# Reading a nanobody interface with the phosphatase PhoE, swap by swap

The target, broad specificity phosphatase PhoE from Actinomycetes: MELVLVRHATSTRSRVGVWGRLYDAPLVDGFEEQLAETRAALESLEKSKVYSSPLLRCLESAAFIFPQKAVRIVEEFRAYHSGFFEEKTEAFIREHNPEYMSLSYRDRFLRPYFDEESMEAQASRVERGILRVLGEGAPISVIVAHYSTINIIAHIGSLNWETDTYADGTYDVAEGAFIRKRVDPVVVLAGIRDRIGRKKSGPPACERRGGNA

The starting binder, a 124-residue nanobody (VHH): QVQLQESGGGLVQAGGSLRLSCAASGRTSSLYIMGWFRQAPGKEREFVATVFLSSGSTVYADFVKGRFTLSRDNAKNMVYLQMNSLKPEDTAVYYCGAQENLRELNSPEGYDYWGQGTQVTVSS

Every structure and outcome here was computed, and none came from a measurement. Residues are numbered sequentially along each chain, so nanobody positions do not follow an antibody numbering scheme.

The site on PhoE centered on a helix bearing L56, L59, E60 and A63, and on the following loop from F66 to I73. The binder's CDR2 loop covered the helix: F52 lay against all four of those helical residues, with S55, S57 and V59 around it. The binder's CDR3 ran along the target loop, where its R103 and L105 made backbone-to-backbone hydrogen bonds with target I73 and V71, respectively. Binder N106 hydrogen-bonded to the backbone of target F66 and K69. From the binder's framework, D62 formed a salt bridge with target R39.

## Mutant 1: S55V

Binder S55, in CDR2, rested against target P26 and hydrogen-bonded to target E60. Swapping it for valine brought a large predicted loss, and the starting design remained the template, the design on which the next swap was made.

V55 only grazed target L56. Over in CDR3, binder E104 lost contact with target A70, and binder L105 with target I73. Valine has no hydroxyl to offer a carboxylate, so the missing hydrogen bond was a likely cause.

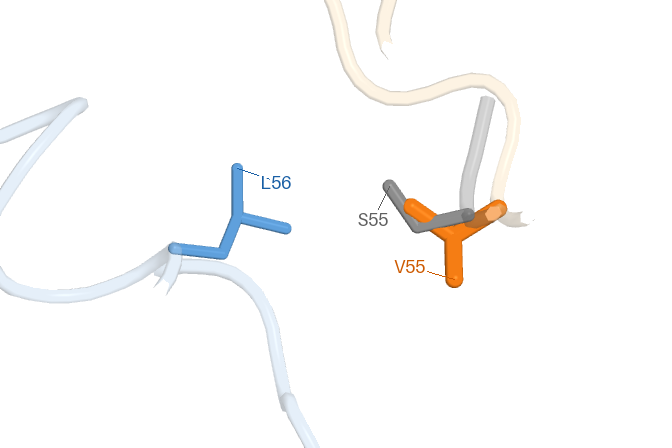
S55V near target L56, with the old binder laid onto the new pose, the old side chain in gray, the new one in orange and the target in blue. Here and below, any dashes link polar atoms that lie close in one sampled model; only those that persist from model to model count as bonds in the text.

## Mutant 2: S55Y

Tyrosine replaced the same serine beside target P26 and E60. The mutant ranked far lower than the template and was dropped.

No reliable pose emerged, so its contacts could not be read. Tyrosine keeps a hydroxyl but carries it at the end of a large ring, probably too far out to stand in for serine's.

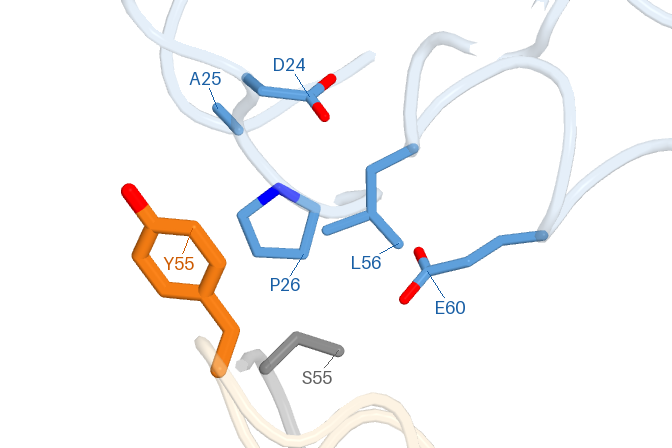
S55Y with target D24, A25, P26, L56 and E60.

## Mutant 3: S57Q+V59S

Two CDR2 residues changed together. Binder S57 had touched and hydrogen-bonded to target E60, while binder V59 had leaned on target A63. The pair produced a predicted gain and became the template.

Q57 lay against target F31 and E60, and S59 hydrogen-bonded to the backbone of target A63. Carbonyls near the end of a helix often lack partners, which may have made a small hydroxyl useful there. Because the swaps came together, neither could be credited alone.

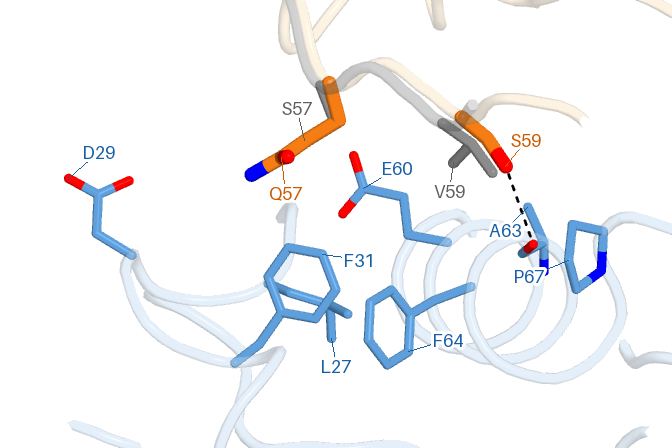
S57Q+V59S among target residues including F31, E60, A63 and F64.

## Mutant 4: L105V

Binder L105, in CDR3, nestled among target L59, V71 and I73 and shared a backbone hydrogen bond with V71. With valine in its place, the design ranked far lower, so leucine stayed.

V105 preserved the backbone bond but gave up the side-chain packing. Binder E104 lost target A70, and binder N106 lost its bond to target K69, although binder F47 and S107 now met target P67 and A70, respectively. Valine was probably too short to fill this hydrophobic patch.

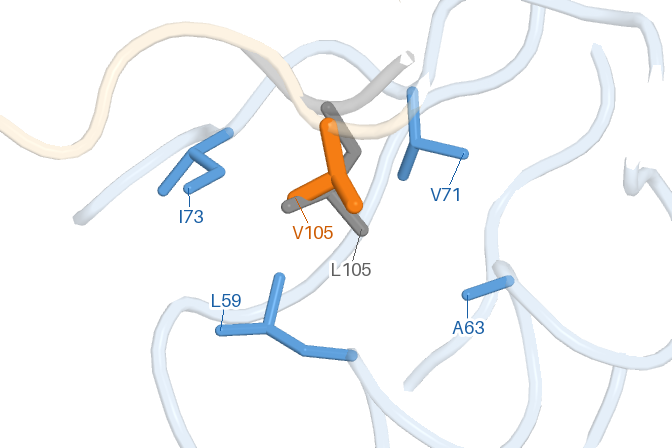
L105V with target L59, A63, V71 and I73.

## Mutant 5: E104D

This CDR3 swap kept the negative charge but shortened binder E104, which had lain along target A70 and R72. A large predicted loss followed, and the template was unchanged.

The binder could not be placed with confidence, leaving no contacts to explain the result. One possibility is that aspartate, with its charge close to the main chain, disfavored the extended shape that CDR3 needed to pair with the target loop.

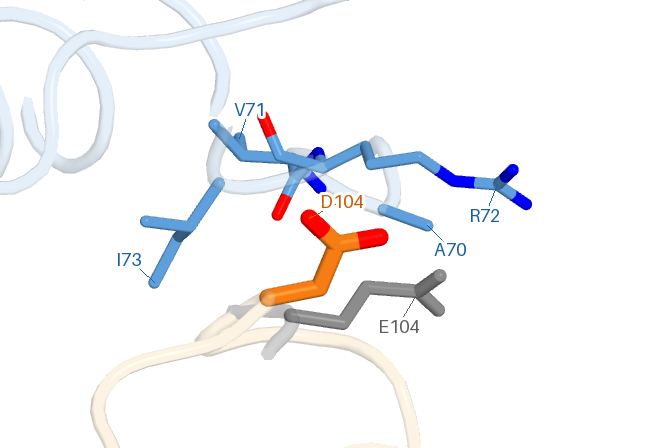
E104D laid onto the earlier design's pose, with target A70, V71, R72 and I73.

## Mutant 6: S54Q+E104A

Binder S54, in CDR2, had only brushed target L56 and grew to glutamine. Binder E104, against target A70 and R72, shrank to alanine. Together they ranked far below the template, and neither was kept.

The predicted pose was uncertain. Glutamine may have crowded the helix, or alanine may have offered the loop too little surface, but the double swap could not separate these ideas.

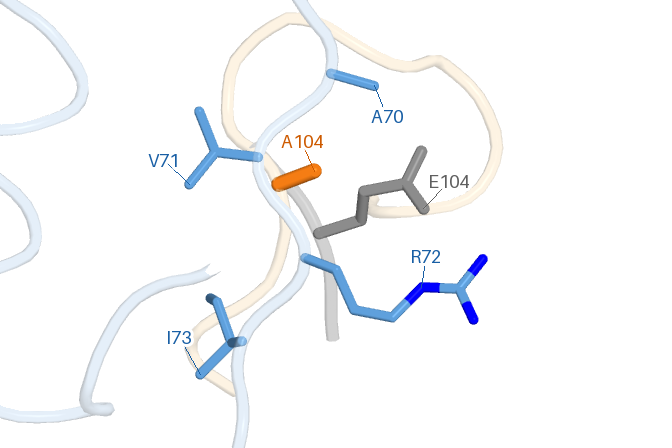
E104A laid onto the earlier design's pose, beside target A70, V71, R72 and I73.

## Mutant 7: Q57A+L102F

Alanine replaced binder Q57, which had contacted target F31 and E60. In CDR3, phenylalanine replaced binder L102, which had contacted target I73. The result was a large predicted loss, and the pair was discarded.

The complex had no dependable pose. A rigid aromatic ring may have fitted poorly where leucine had sat, though this mutant alone could not show which swap was responsible.

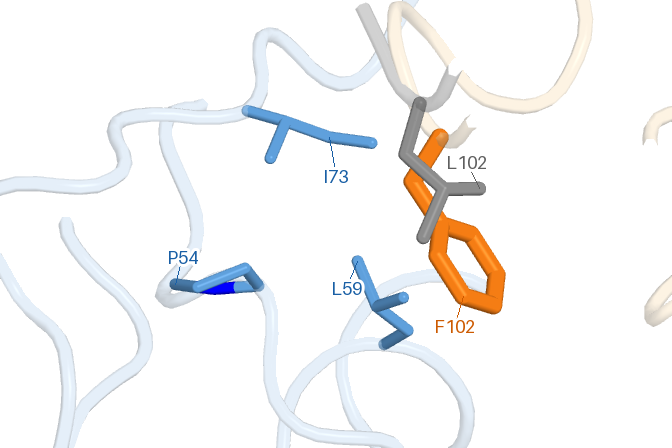
L102F with target P54, L59 and I73.

## Mutant 8: L102I

Binder L102, the neighbor of target I73, was exchanged for its isomer isoleucine. This mutant ranked far lower, and the template kept leucine.

I102 touched both target L59 and I73, but binder L105 lost its own contact with I73. Isoleucine branches closer to the backbone and may have disturbed how the two binder residues shared the patch. An added contact at one position can come at a neighbor's expense.

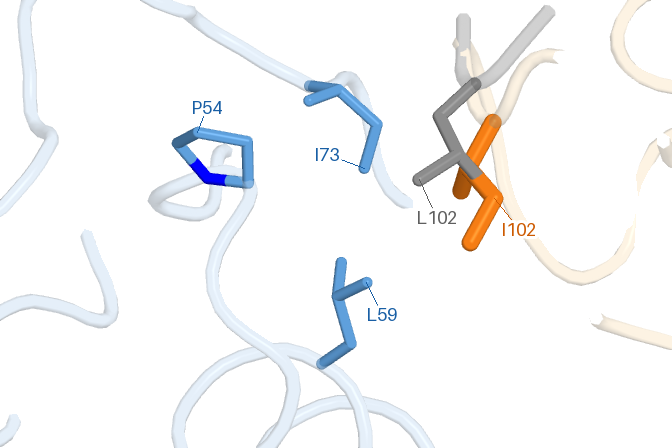
L102I beside target P54, L59 and I73.

## Mutant 9: Y32K

Binder Y32, in CDR1, had no consistent contact with PhoE. Swapping it for lysine gave a predicted gain, and K32 joined Q57 and S59 in the template.

The lysine found no steady partner either, so direct contacts did not explain the gain. Longer-range attraction to acidic target residues, or an effect on the binder's own loops, remained a conjecture.

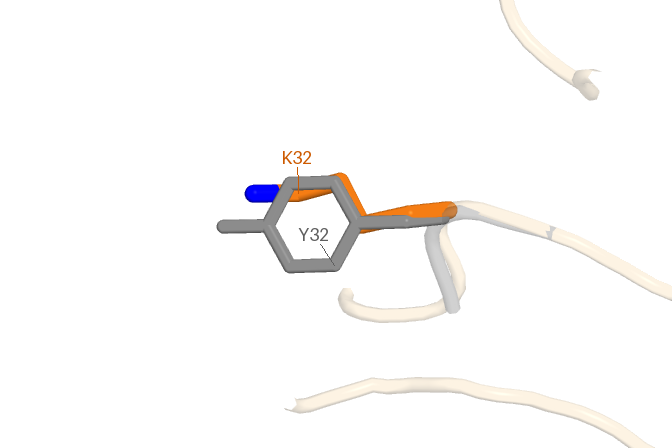
Y32K, with no target residue near enough to be drawn.

## Mutant 10: S59Q

Binder S59, hydrogen-bonded to the backbone of target A63, was lengthened to glutamine. The design ranked far lower, and serine was retained.

Q59 touched target A63 and bonded to the backbone of target F66 and K69. Binder S54 gained contacts with target P26 and E60, and binder Y60 made a backbone bond with target P67. However, contacts vanished between binder S55 and target P26, binder Q57 and target E60, and binder D62 and target Q68. The longer side chain apparently won its new bonds by reseating CDR2 less favorably.

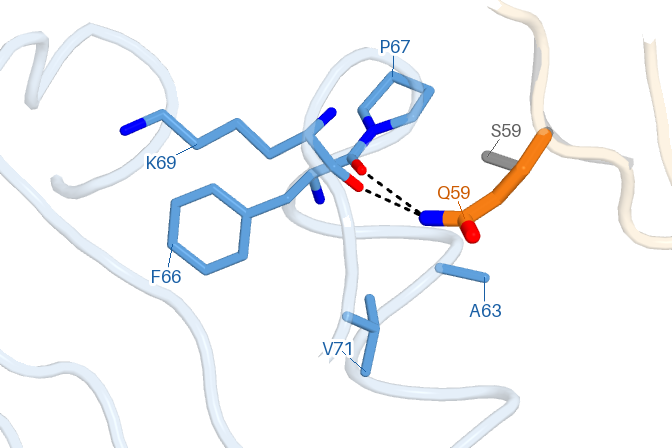
S59Q with the old binder laid onto the new pose, showing target A63, F66, P67, K69 and V71.

## Mutant 11: S55A+L105P

Alanine took the place of binder S55, the partner of target P26 and E60. Proline took that of binder L105, which had sat among target L59, V71 and I73. The predicted loss was large, and both swaps were left behind.

No trustworthy pose was found. Either swap could have done harm: alanine lacks serine's hydroxyl, and proline lacks the backbone NH that other residues can use for pairing between chains.

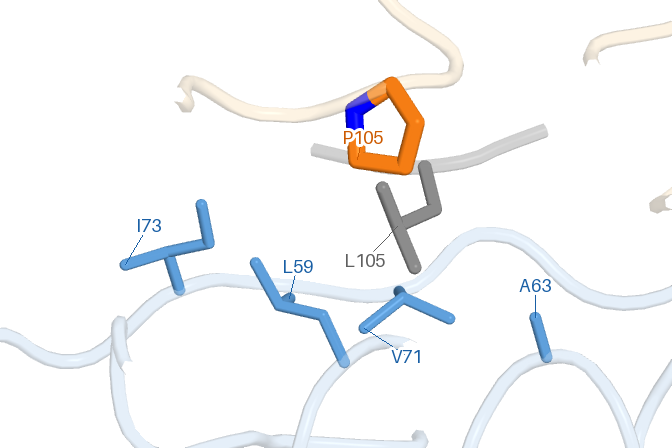
L105P with target L59, A63, V71 and I73.

## Mutant 12: S55R+E104R

Arginine went in at both binder S55, next to target P26 and E60, and binder E104, next to target A70 and R72. This combination ranked far lower and left the template as it was.

Its placement on PhoE was unresolved. R55 might have complemented target E60 in charge but was plausibly too bulky, while R104 would have brought a positive charge near target R72. Their separate effects were unknown.

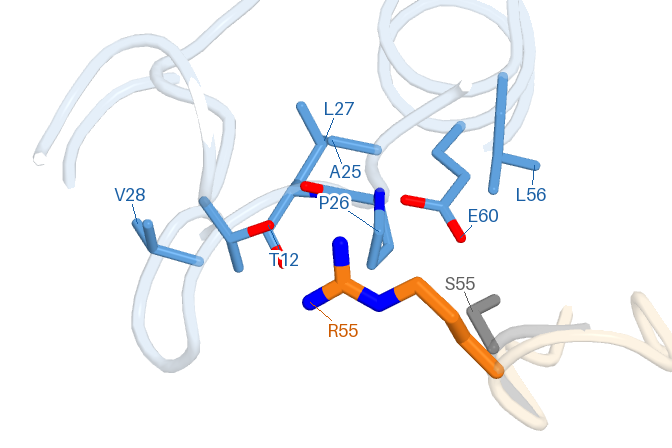
S55R laid onto the earlier design's pose, with target residues including P26, L56 and E60.

## Mutant 13: L105W+S107H

Both swaps enlarged CDR3 residues. Binder L105 had fitted against target L59, V71 and I73, whereas binder S107 had scarcely reached target A70. The mutant suffered a large predicted loss and was not carried forward.

Without a convincing pose, the cause stayed open. Tryptophan may have overfilled the space that suited leucine, but histidine could also have contributed.

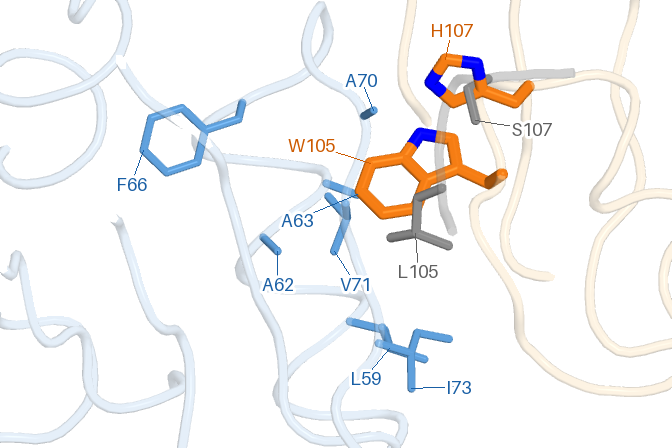
L105W+S107H with target residues including L59, A70, V71 and I73.

## Mutant 14: E104V

Binder E104, lying against target A70 and R72, became an uncharged valine. The ranking was essentially unchanged, and the template kept glutamate.

V104 retained target A70 but not R72, and the salt bridge from binder D62 to target R39, seen in the starting design, reappeared. Negative charge at 104 thus seemed dispensable. Valine favors extended backbones, which might explain why it was tolerated where aspartate was not.

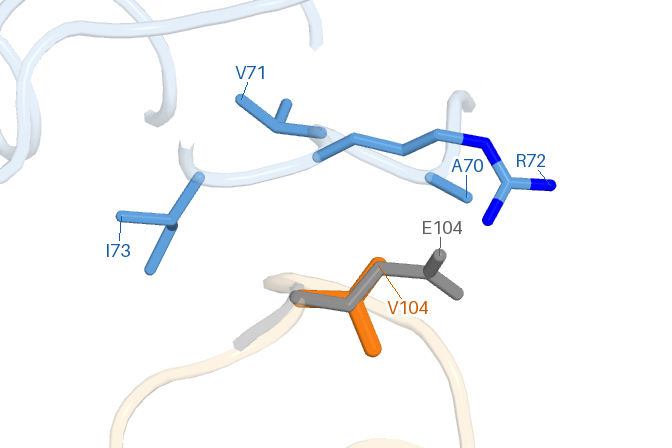
E104V with target A70, V71, R72 and I73.

## Mutant 15: S59K

Lysine replaced binder S59 and its short link to the backbone of target A63. The mutant ranked far below the template, which held on to serine.

K59 reached the backbone of target F66 and K69, and the pose shifted. Binder K32 now formed a salt bridge with target D24 and touched target L56, but binder S55, Q57 and D62 lost the same contacts as with S59Q. Both long side chains therefore seemed to pull CDR2 out of a more favorable seat.

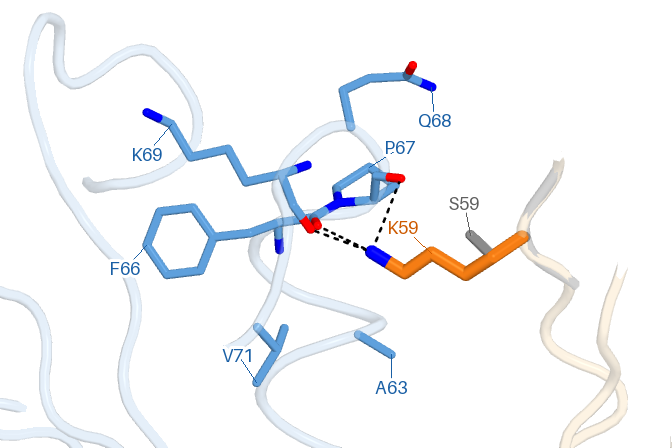
S59K with the old binder laid onto the new pose, among target residues including A63, F66 and K69.

## Mutant 16: Q57A

In the template, binder Q57 touched target F31 and E60 and hydrogen-bonded to the E60 backbone. Trimming it to alanine, with no accompanying swap, yielded a predicted gain and a new template.

A57 kept only the contact with target E60, while binder E104 gained a salt bridge with target R72. A small side chain may have let the binder settle without having to immobilize a flexible glutamine. The result also pointed to L102F as the likelier problem in mutant 7, although that mutant lacked K32.

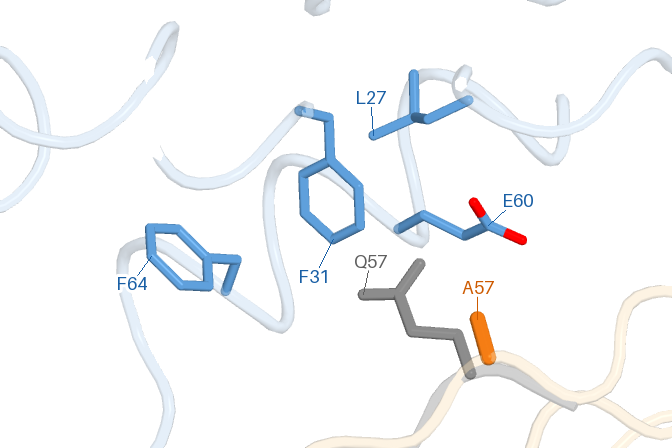
Q57A with target L27, F31, E60 and F64.

## The final design: Y32K+S57A+V59S

The best design overall was mutant 16, which ranked far higher than the starting nanobody.

Its sequence: QVQLQESGGGLVQAGGSLRLSCAASGRTSSLKIMGWFRQAPGKEREFVATVFLSSGATSYADFVKGRFTLSRDNAKNMVYLQMNSLKPEDTAVYYCGAQENLRELNSPEGYDYWGQGTQVTVSS

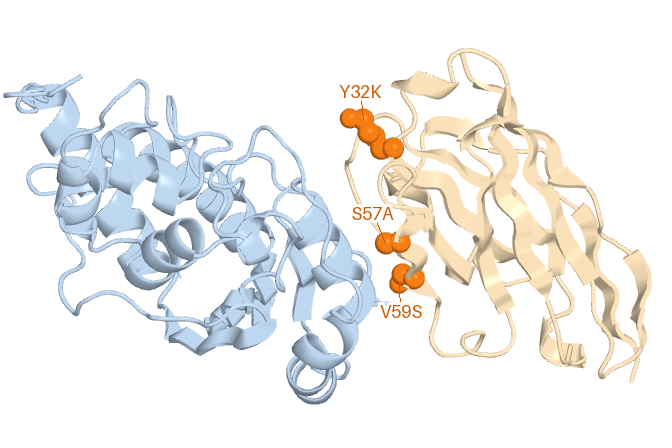
The whole final complex, with the target in pale blue, the binder in pale orange and the side chains that differ from the start as orange spheres.

## What PhoE wants from a binder

Along the target helix, the predictions favored small CDR2 side chains around binder F52, whose broad contact was never varied. Serine suited binder position 55, facing target E60, and position 59, facing the backbone of target A63. Alanine outranked glutamine at binder position 57.

Along the target loop, they favored an intact backbone pairing, with leucines at binder 102 and 105 covering the patch formed by target L59, V71 and I73. Binder 104 accepted glutamate or valine. Binder N106 and D62 supplied polar contacts but went untested, as did the close like charges between binder D62 and target E43 and between binder K65 and target R39. Lysine was preferred to tyrosine at binder 32 for no evident structural reason.

On the binder, the predictions argued against valine or tyrosine at 55, long side chains at 59, isoleucine at 102, aspartate at 104 and valine at 105. Overall, they favored keeping both CDR2 and CDR3 seated over adding contacts that displaced either one.